Scientist: The target is an alphaproteobacterial methylated-DNA--protein-cysteine methyltransferase, a DNA repair protein. The binder is a 66-residue minibinder with two helices.

Target sequence: MPSPAPSAIPDQEVAVHRLTVRSPIGDLTLLEHDGTITGLSWEAGPRVRHGTPTALLAEAESQLAAYFDGRIKKFDLPLAAPGSKFQKRVWKSIGAIGYGSTRSYGALAKKLRTGPRAVAGACGANPIPVLIPCHRVLGASGLLHGYSGRGGIMTKATLLYLEGVRAKA

Starting binder: MSEEERERLQDEMAEPLSEQVKVYKRLRRLEAEAGGEETEEYRRLVREFDRYRGEFEERFLRIQNN

Folding the sequences together gives this model.
């Protein structure tokens, strides 16, 4: 007598969608999971044929294009960055840094009652760069320090220059 | 490199980036049109996009490497 207990997989009801878009910092692949943006990367993803027209990904592409064209200065998108409780606290603080403004690792560390290296580690683990603006966090005296996105500190410099910020190399 | 030279290079990075963004906007429009990616205009714009990105990178690398 067969057991038809289907471990019906709850995660099969959670759709994952990707959209790769052109940008001044290279092709970017947006990742949508369960109605929220959960990632942005430079990894080549499946091409657009499997969910490219979701309303969320189309809106995200539109806002990214507007950002790069200088038409908007902030994003209005549902984000759900996967990470530790501490990482999410850091990313929330980073999200509050306005377009064309910066904060130091030290200042964020003070506010979060932690060390600058822990803040830098969380910045480097940011799964949704650009939309969570880790490029706006600088080292002492305005030094770029580092960036985990493709192109490294060149990409960070590009984003800052687009926003009208001149950072020291 | 002197501090004045570094500051001049930083100021000069704005032009290639501004031009790259203008080209980016045109490329996006052509990519949205049927057949737009198959035009000579598209191929020219891709080359321009890459050229401006290279100019920005070249200036940035000079600053970083000094």
């Amino acid at each position: 007598m067969p057991s038809p207990a289907p471990s019906a997989i709850p995660d099969q009801e959670v759709a994952v969608h990707r959209l790769t878009v052109r940008s001044p910092i290279g092709d970017l692949t947006l990742l949508e999971h369960d109605g929220t943006i959960t990632g942005l990367s430079w990894e080549a993803g499946p091409r657009v044929r499997h969910g490219t027209p979701t309303a969320l990904l189309a809106e995200a592409e539109s806002q990214l294009a507007a950002y790069f064209d200088g038409r908007i200065k902030k994003f209005d998108l549902p984000l759900a960055a996967p990470g530790s409780k501490f990482q999410k606290r850091v990313w929330k603080s980073i999200g509050a840094i306005g377009y064309g403004s910066t904060r130091s690792y030290g200042a964020l560390a003070k506010k979060l009652r932690t060390g600058p290296r822990a803040v830098a580690g969380a910045c480097g683990a940011n799964p949704i760069p650009v939309l969570i603006p880790c490029h706006r966090v600088l080292g002492a005296s305005g030094l770029l320090h580092g960036y985990s996105g493709r192109g490294g500190i060149m990409t960070k410099a590009t984003l800052l220059y687009l926003e009208g910020v001149r950072a020291k190399a | 490199m002197s501090e004045e030279e570094r500051e001049r290079l930083q100021d000069e990075m704005a032009e290639p980036l501004s031009e790259q963004v203008k080209v980016y906007k045109r490329l996006r429009r052509l990519e949205a049109e049927a057949g737009g990616e198959e035009t000579e205009e598209y191929r020219r714009l891709v080359r321009e996009f890459d050229r401006y990105r290279g100019e920005f990178e070249e200036r940035f690398l000079r600053i970083q490497n000094n």

Which site does it cover?

Colleague: Target helices bearing A65 to D69 and M154 to L162, a strand bearing R22, and nearby loop residues such as P24, R47, R49 and R166. All the structures and binding effects here come from computation, not measurement.

Scientist: What happens with M13→W, R28→Q and F60→Y together in the binder?

Colleague: The mutant underperforms in silico. M13 rests on target Y161, R28 on A65, and F60 on L144, I153, M154 and A157. The mutant has no reliable pose, and no single substitution can be blamed.

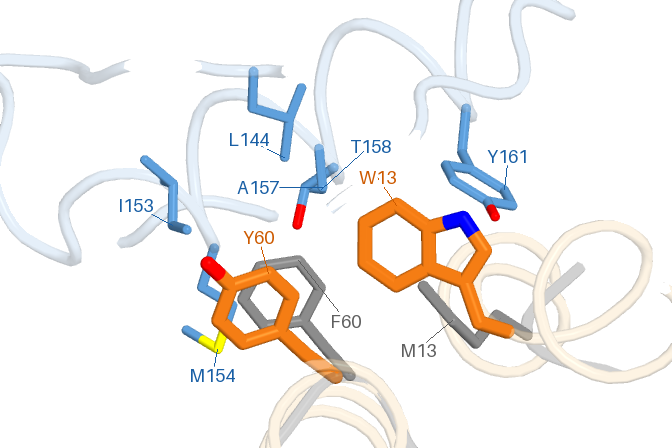
F60→Y and M13→W overlaid on the earlier pose near target L144, M154 and Y161, with old side chains gray, new ones orange and target residues blue. Dashes in these pictures mark polar contacts in a single prediction; the text follows the consensus of the predictions, so the two can differ.

Scientist: And R28→E alone, in the first helix?

Colleague: Predicted affinity falls sharply. R28 lies near target R71, so reversing its charge might look helpful, yet no convincing complex forms. Perhaps the acidic target residues E61 and D69 matter more, and repel glutamate.

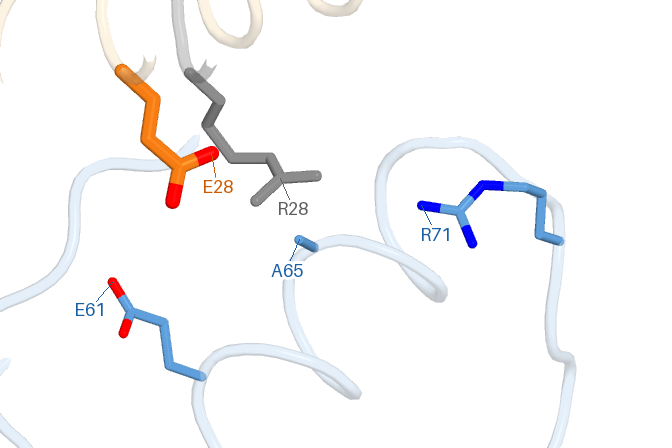
R28→E with target E61, A65 and R71.

Scientist: How about F56→N, in the second helix?

Colleague: It is less likely to bind, by the model. The phenylalanine covers target M154, A157, T158 and Y161. A small polar amide probably cannot fill that largely nonpolar patch, and the pose becomes uncertain.

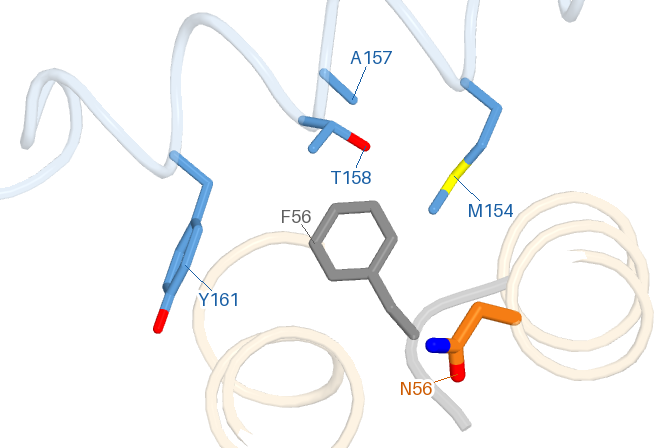
F56→N with target M154, A157, T158 and Y161.

Scientist: What does V21→A do?

Colleague: It is expected to reduce affinity. Valine only grazes target P24, F68, D69 and L162, and alanine reaches just F68 and D69. Binder L17 also leaves L162, and Q20 loses its hydrogen bond to the P24 backbone, suggesting that bulk here supports neighboring contacts.

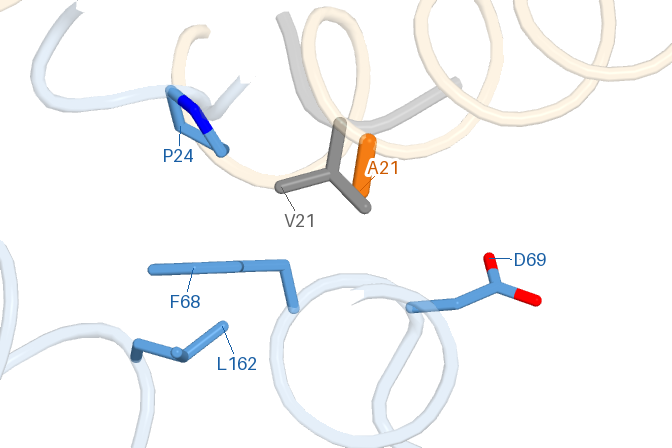
V21→A with target P24, F68, D69 and L162.

Scientist: And R53→L?

Colleague: That mutant underperforms badly in silico and has no dependable pose. The arginine merely brushes target P24, I25 and G26, so its contacts don't explain a loss this large.

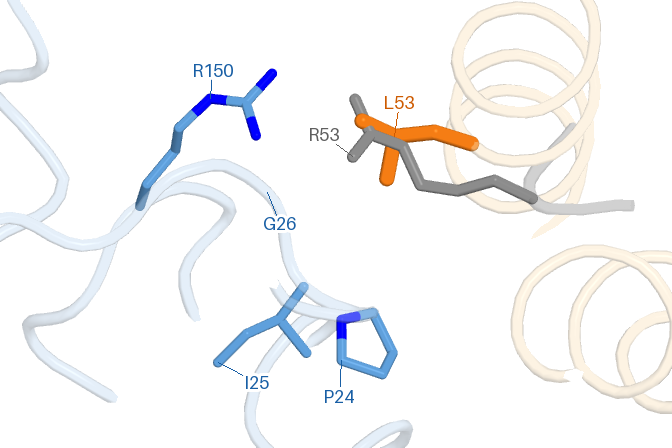
R53→L with target P24, I25, G26 and R150.

Scientist: What about D11→E?

Colleague: Predicted affinity stays about level. Either acid forms a salt bridge with target R166. Binder R53 gains a hydrogen bond to T158, without evident benefit, and the parent sequence stays.

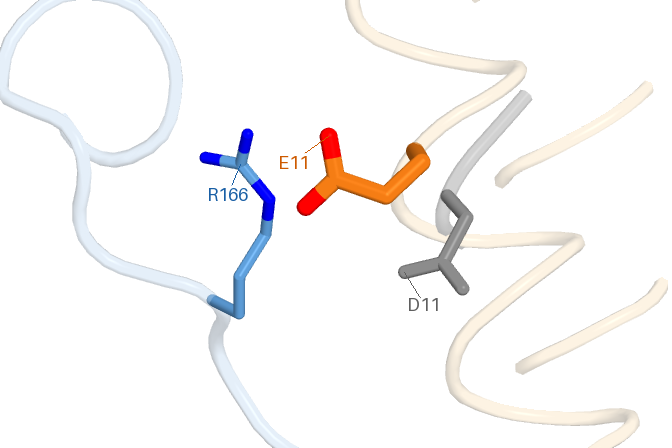
D11→E with target R166.

Scientist: How does F56→M fare?

Colleague: Predicted affinity falls. Methionine keeps no stable hold on the patch phenylalanine covers, and binder M13 and F60 lose target Y161 and L144, respectively. Taken with the asparagine result, this suggests the position needs a broad ring as well as hydrophobicity.

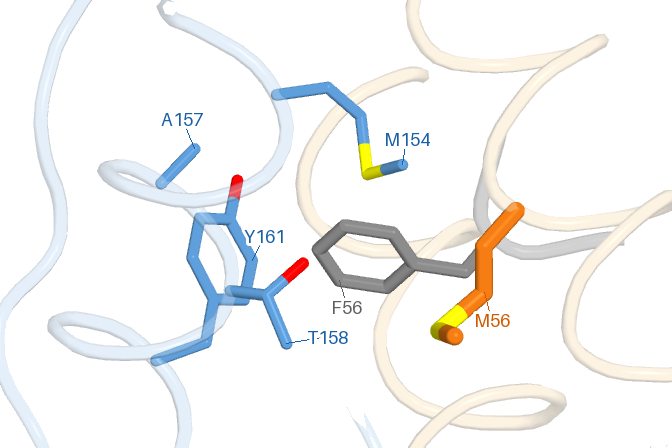
F56→M with target M154, A157, T158 and Y161.

Scientist: And next door, E57→W?

Colleague: By the model, it is less likely to bind. Glutamate lies against target M154, while the tryptophan mutant cannot be placed with confidence. The large ring may not fit there.

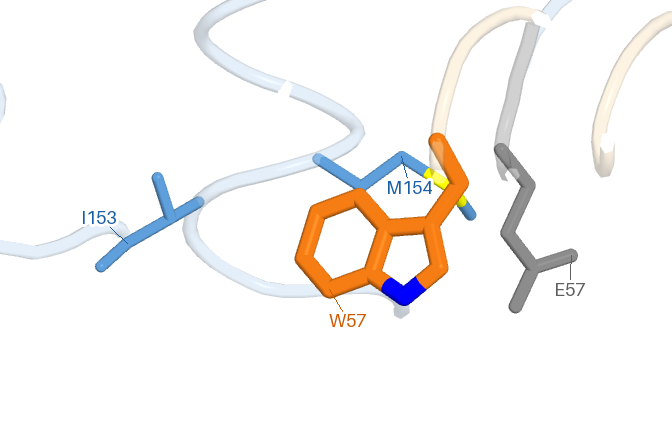
E57→W with target I153 and M154.

Scientist: What comes of E31→D, in the first helix?

Colleague: Predicted affinity rises sharply, and this becomes the parent sequence. Aspartate keeps the salt bridge to target R22 but gives up glutamate's packing against it, and binder Q20 stops packing on P24. Those contacts don't explain the gain, though a shorter acid may hold its charge in place with less flexibility.

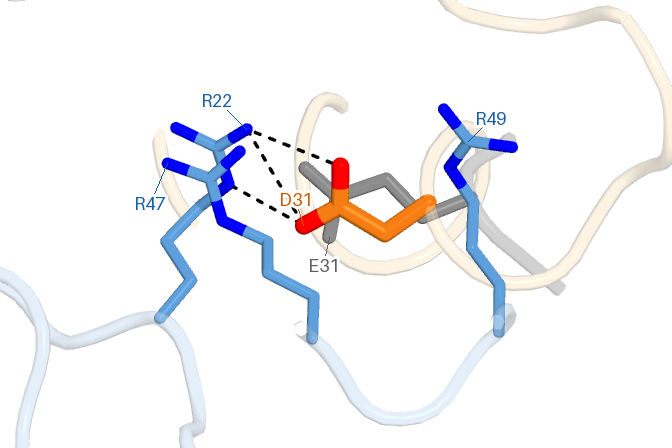
E31→D with target R22, R47 and R49.

Scientist: On that parent, what about Q20→N, Y24→W and D31→E?

Colleague: The combination underperforms in silico. Tryptophan keeps tyrosine's contacts with target R22, S23, P24 and F68, adds A65 and D69, and hydrogen-bonds to the R22 backbone. E31 bridges to R47 as well as R22. But N20 loses the hydrogen bond to the P24 backbone. Undoing the favorable aspartate may contribute, though the effects aren't separated.

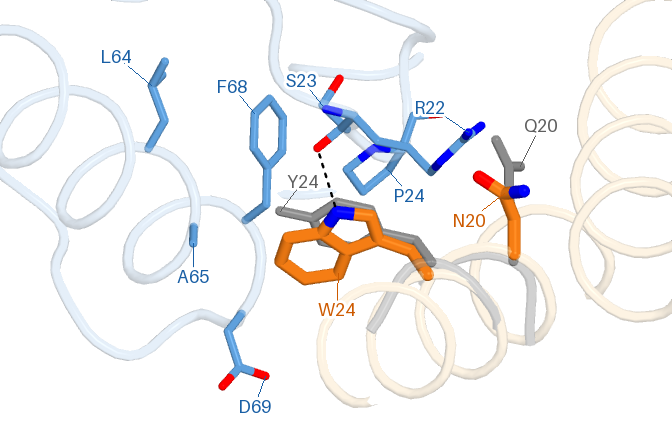
Y24→W and Q20→N with target R22, S23, P24, A65, F68 and D69.

Scientist: And F49→Y, in the second helix?

Colleague: The added hydroxyl is expected to reduce affinity. The ring still sits on target P24 and now hydrogen-bonds to its backbone, while binder L61 loses M154. The new bond may not repay the cost of taking a hydroxyl out of water.

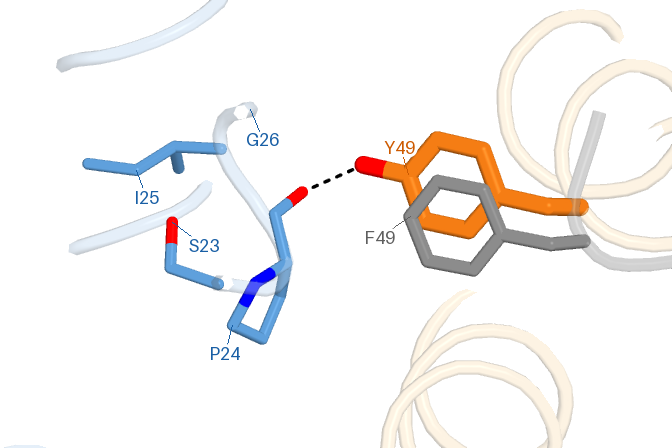
F49→Y with target S23, P24, I25 and G26.

Scientist: What about M13→Y, E37→Y and Q64→F?

Colleague: Predicted affinity drops. F64 adds target I153 to glutamine's contact with A169, but Y13 gives up methionine's packing on Y161. In the binder's loop, Y37 trades salt bridges with R47 and R49 for a hydrogen bond to R49. Binder F56 also loses T158 and Y161. Any of these losses could contribute.

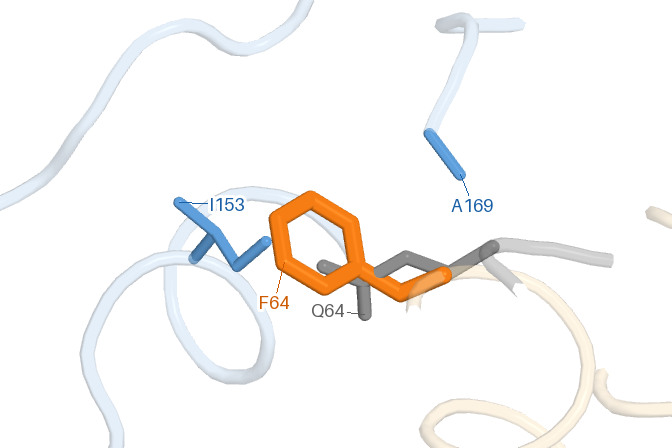
Q64→F with target I153 and A169.

Scientist: How does D11→N compare?

Colleague: It is about as likely to bind, by the model, so the parent sequence remains. Here D11 only skims target R166, and asparagine makes no lasting contact. The charge appears dispensable.

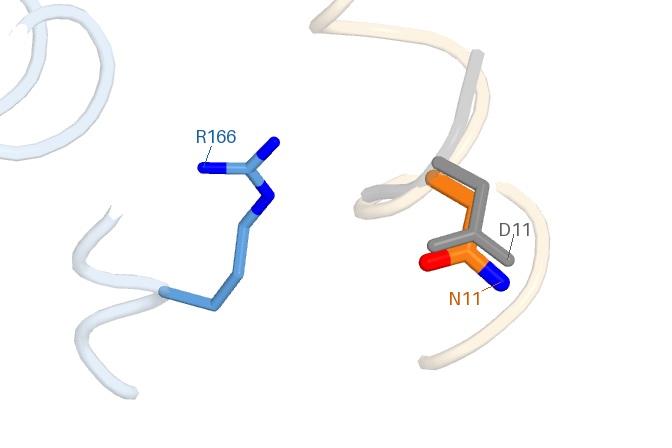
D11→N with target R166.

Scientist: And L27→Y?

Colleague: In silico, it underperforms. Both side chains lean on target R22, but binder M13 loses Y161, L17 loses L162, and E37 loses its salt bridge to R49. New contacts form with T158 and A169, so the larger ring may nudge the helix into a poorer fit.

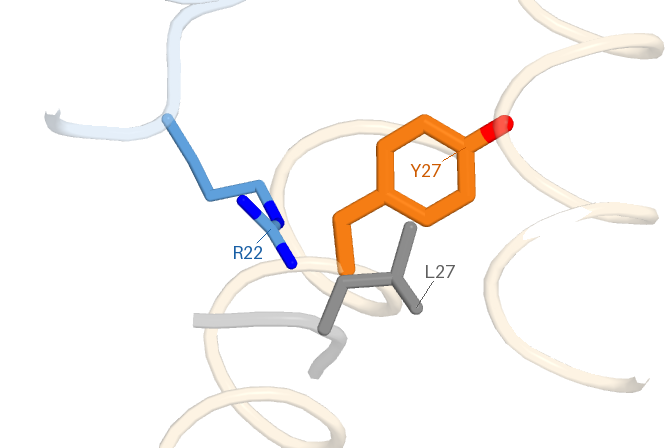
L27→Y with target R22.

Scientist: What do Y24→W, E37→D and F60→Y do together?

Colleague: They are expected to reduce affinity. W24 again spreads onto target A65 and D69, and Y60 reaches Y161 and A167 in place of A169. D37 keeps the salt bridge to R49 but not R47, and binder R28 switches its bridge from D69 to E61. The cause is unresolved, but broader ring contacts don't guarantee a better design.

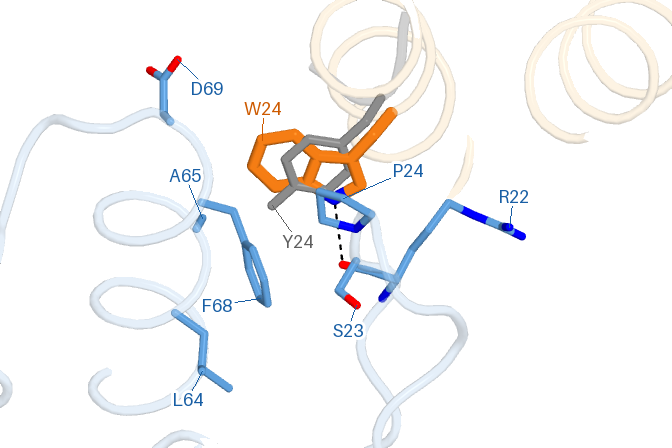
Y24→W with target R22, S23, P24, A65, F68 and D69.

Scientist: What about Q10→I, early in the first helix?

Colleague: Predicted affinity is essentially unchanged, and the parent sequence is kept. Isoleucine rests on target R166 as glutamine does, so that contact seems not to need a polar group.

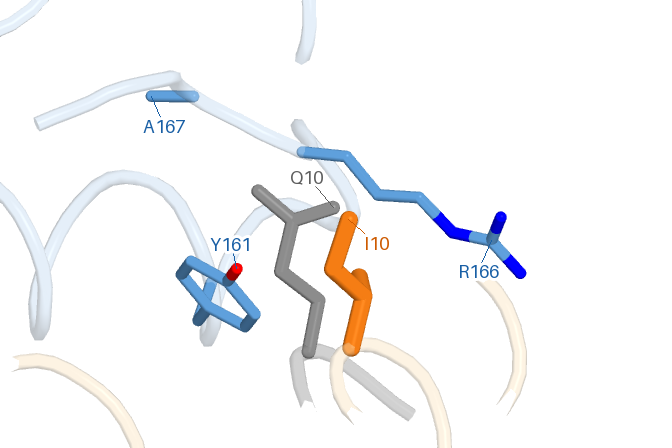
Q10→I with target Y161, R166 and A167.

Scientist: And A34→P, F56→Y and F60→Y?

Colleague: That mutant is less likely to bind, by the model. Loop position 34 stays clear of the target with either residue. The pose shifts, with Y56 losing target T158 and Y161, and Y60 losing L144, M154 and A157. Hydroxyls may suit this nonpolar surface poorly, although proline could also alter the loop.

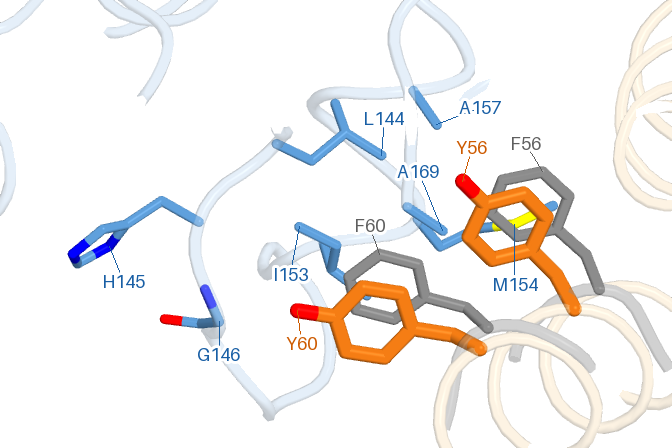
F60→Y and F56→Y, with the old binder overlaid on the new pose, near target L144, I153, M154 and A157.

Scientist: How about Q10→N, V21→L and Q64→M?

Colleague: This mutant outperforms the parent sequence in silico and replaces it. N10 still lies against target R166 and adds hydrogen bonds to Y161 and the A167 backbone. L21 packs against P24 and L162, where valine made only glancing contacts. M64 lets go of A169, while binder F60 gains Y161. Positions 10 and 21 offer plausible explanations, but neither is isolated.

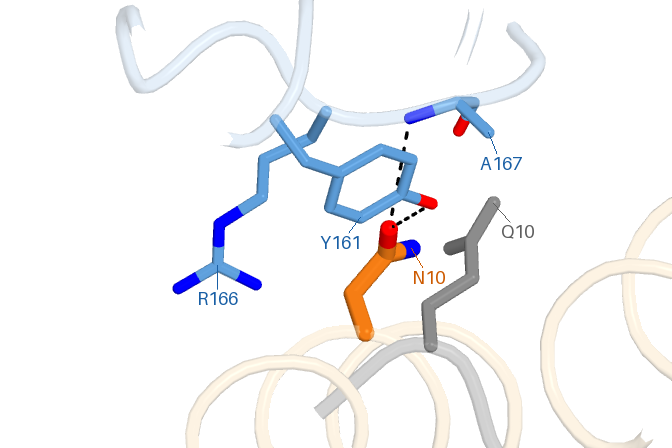
Q10→N with target Y161, R166 and A167.

Scientist: Which design is best overall?

Colleague: That one, carrying Q10→N, V21→L, E31→D and Q64→M. Its modelled interface is confident, and it is far more likely to bind than the starting design, by the model.

Final binder: MSEEERERLNDEMAEPLSEQLKVYKRLRRLDAEAGGEETEEYRRLVREFDRYRGEFEERFLRIMNN

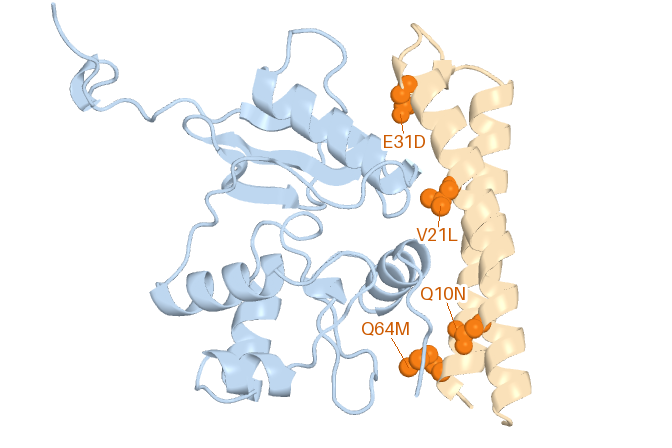
The final complex, with the target pale blue, the binder pale orange and the side chains that differ from the start as orange spheres.

Scientist: So what does this target want from a binder?

Colleague: The predictions favor nonpolar packing flanked by well-placed charges. Binder F56 and F60 cover the helix around target M154 to Y161, while M13, L17 and L21 supply aliphatic contacts along Y161 and L162. Binder Y24 and F49 set rings against target P24.

Among polar positions, they favor a short acid at binder 31 facing target R22, and retaining R28, R53 and E57. The best design also has binder E37 paired with target R49, and N10 hydrogen-bonded to Y161. Position 11 tolerates either acid or asparagine.

They disfavor an acid at 28, leucine at 53, shrinking 21, replacing the ring at 56, and putting tyrosine at 27 or 49 or tryptophan at 57. Tryptophan at 24 and tyrosine at 60 warrant caution too, though they appear only alongside other substitutions.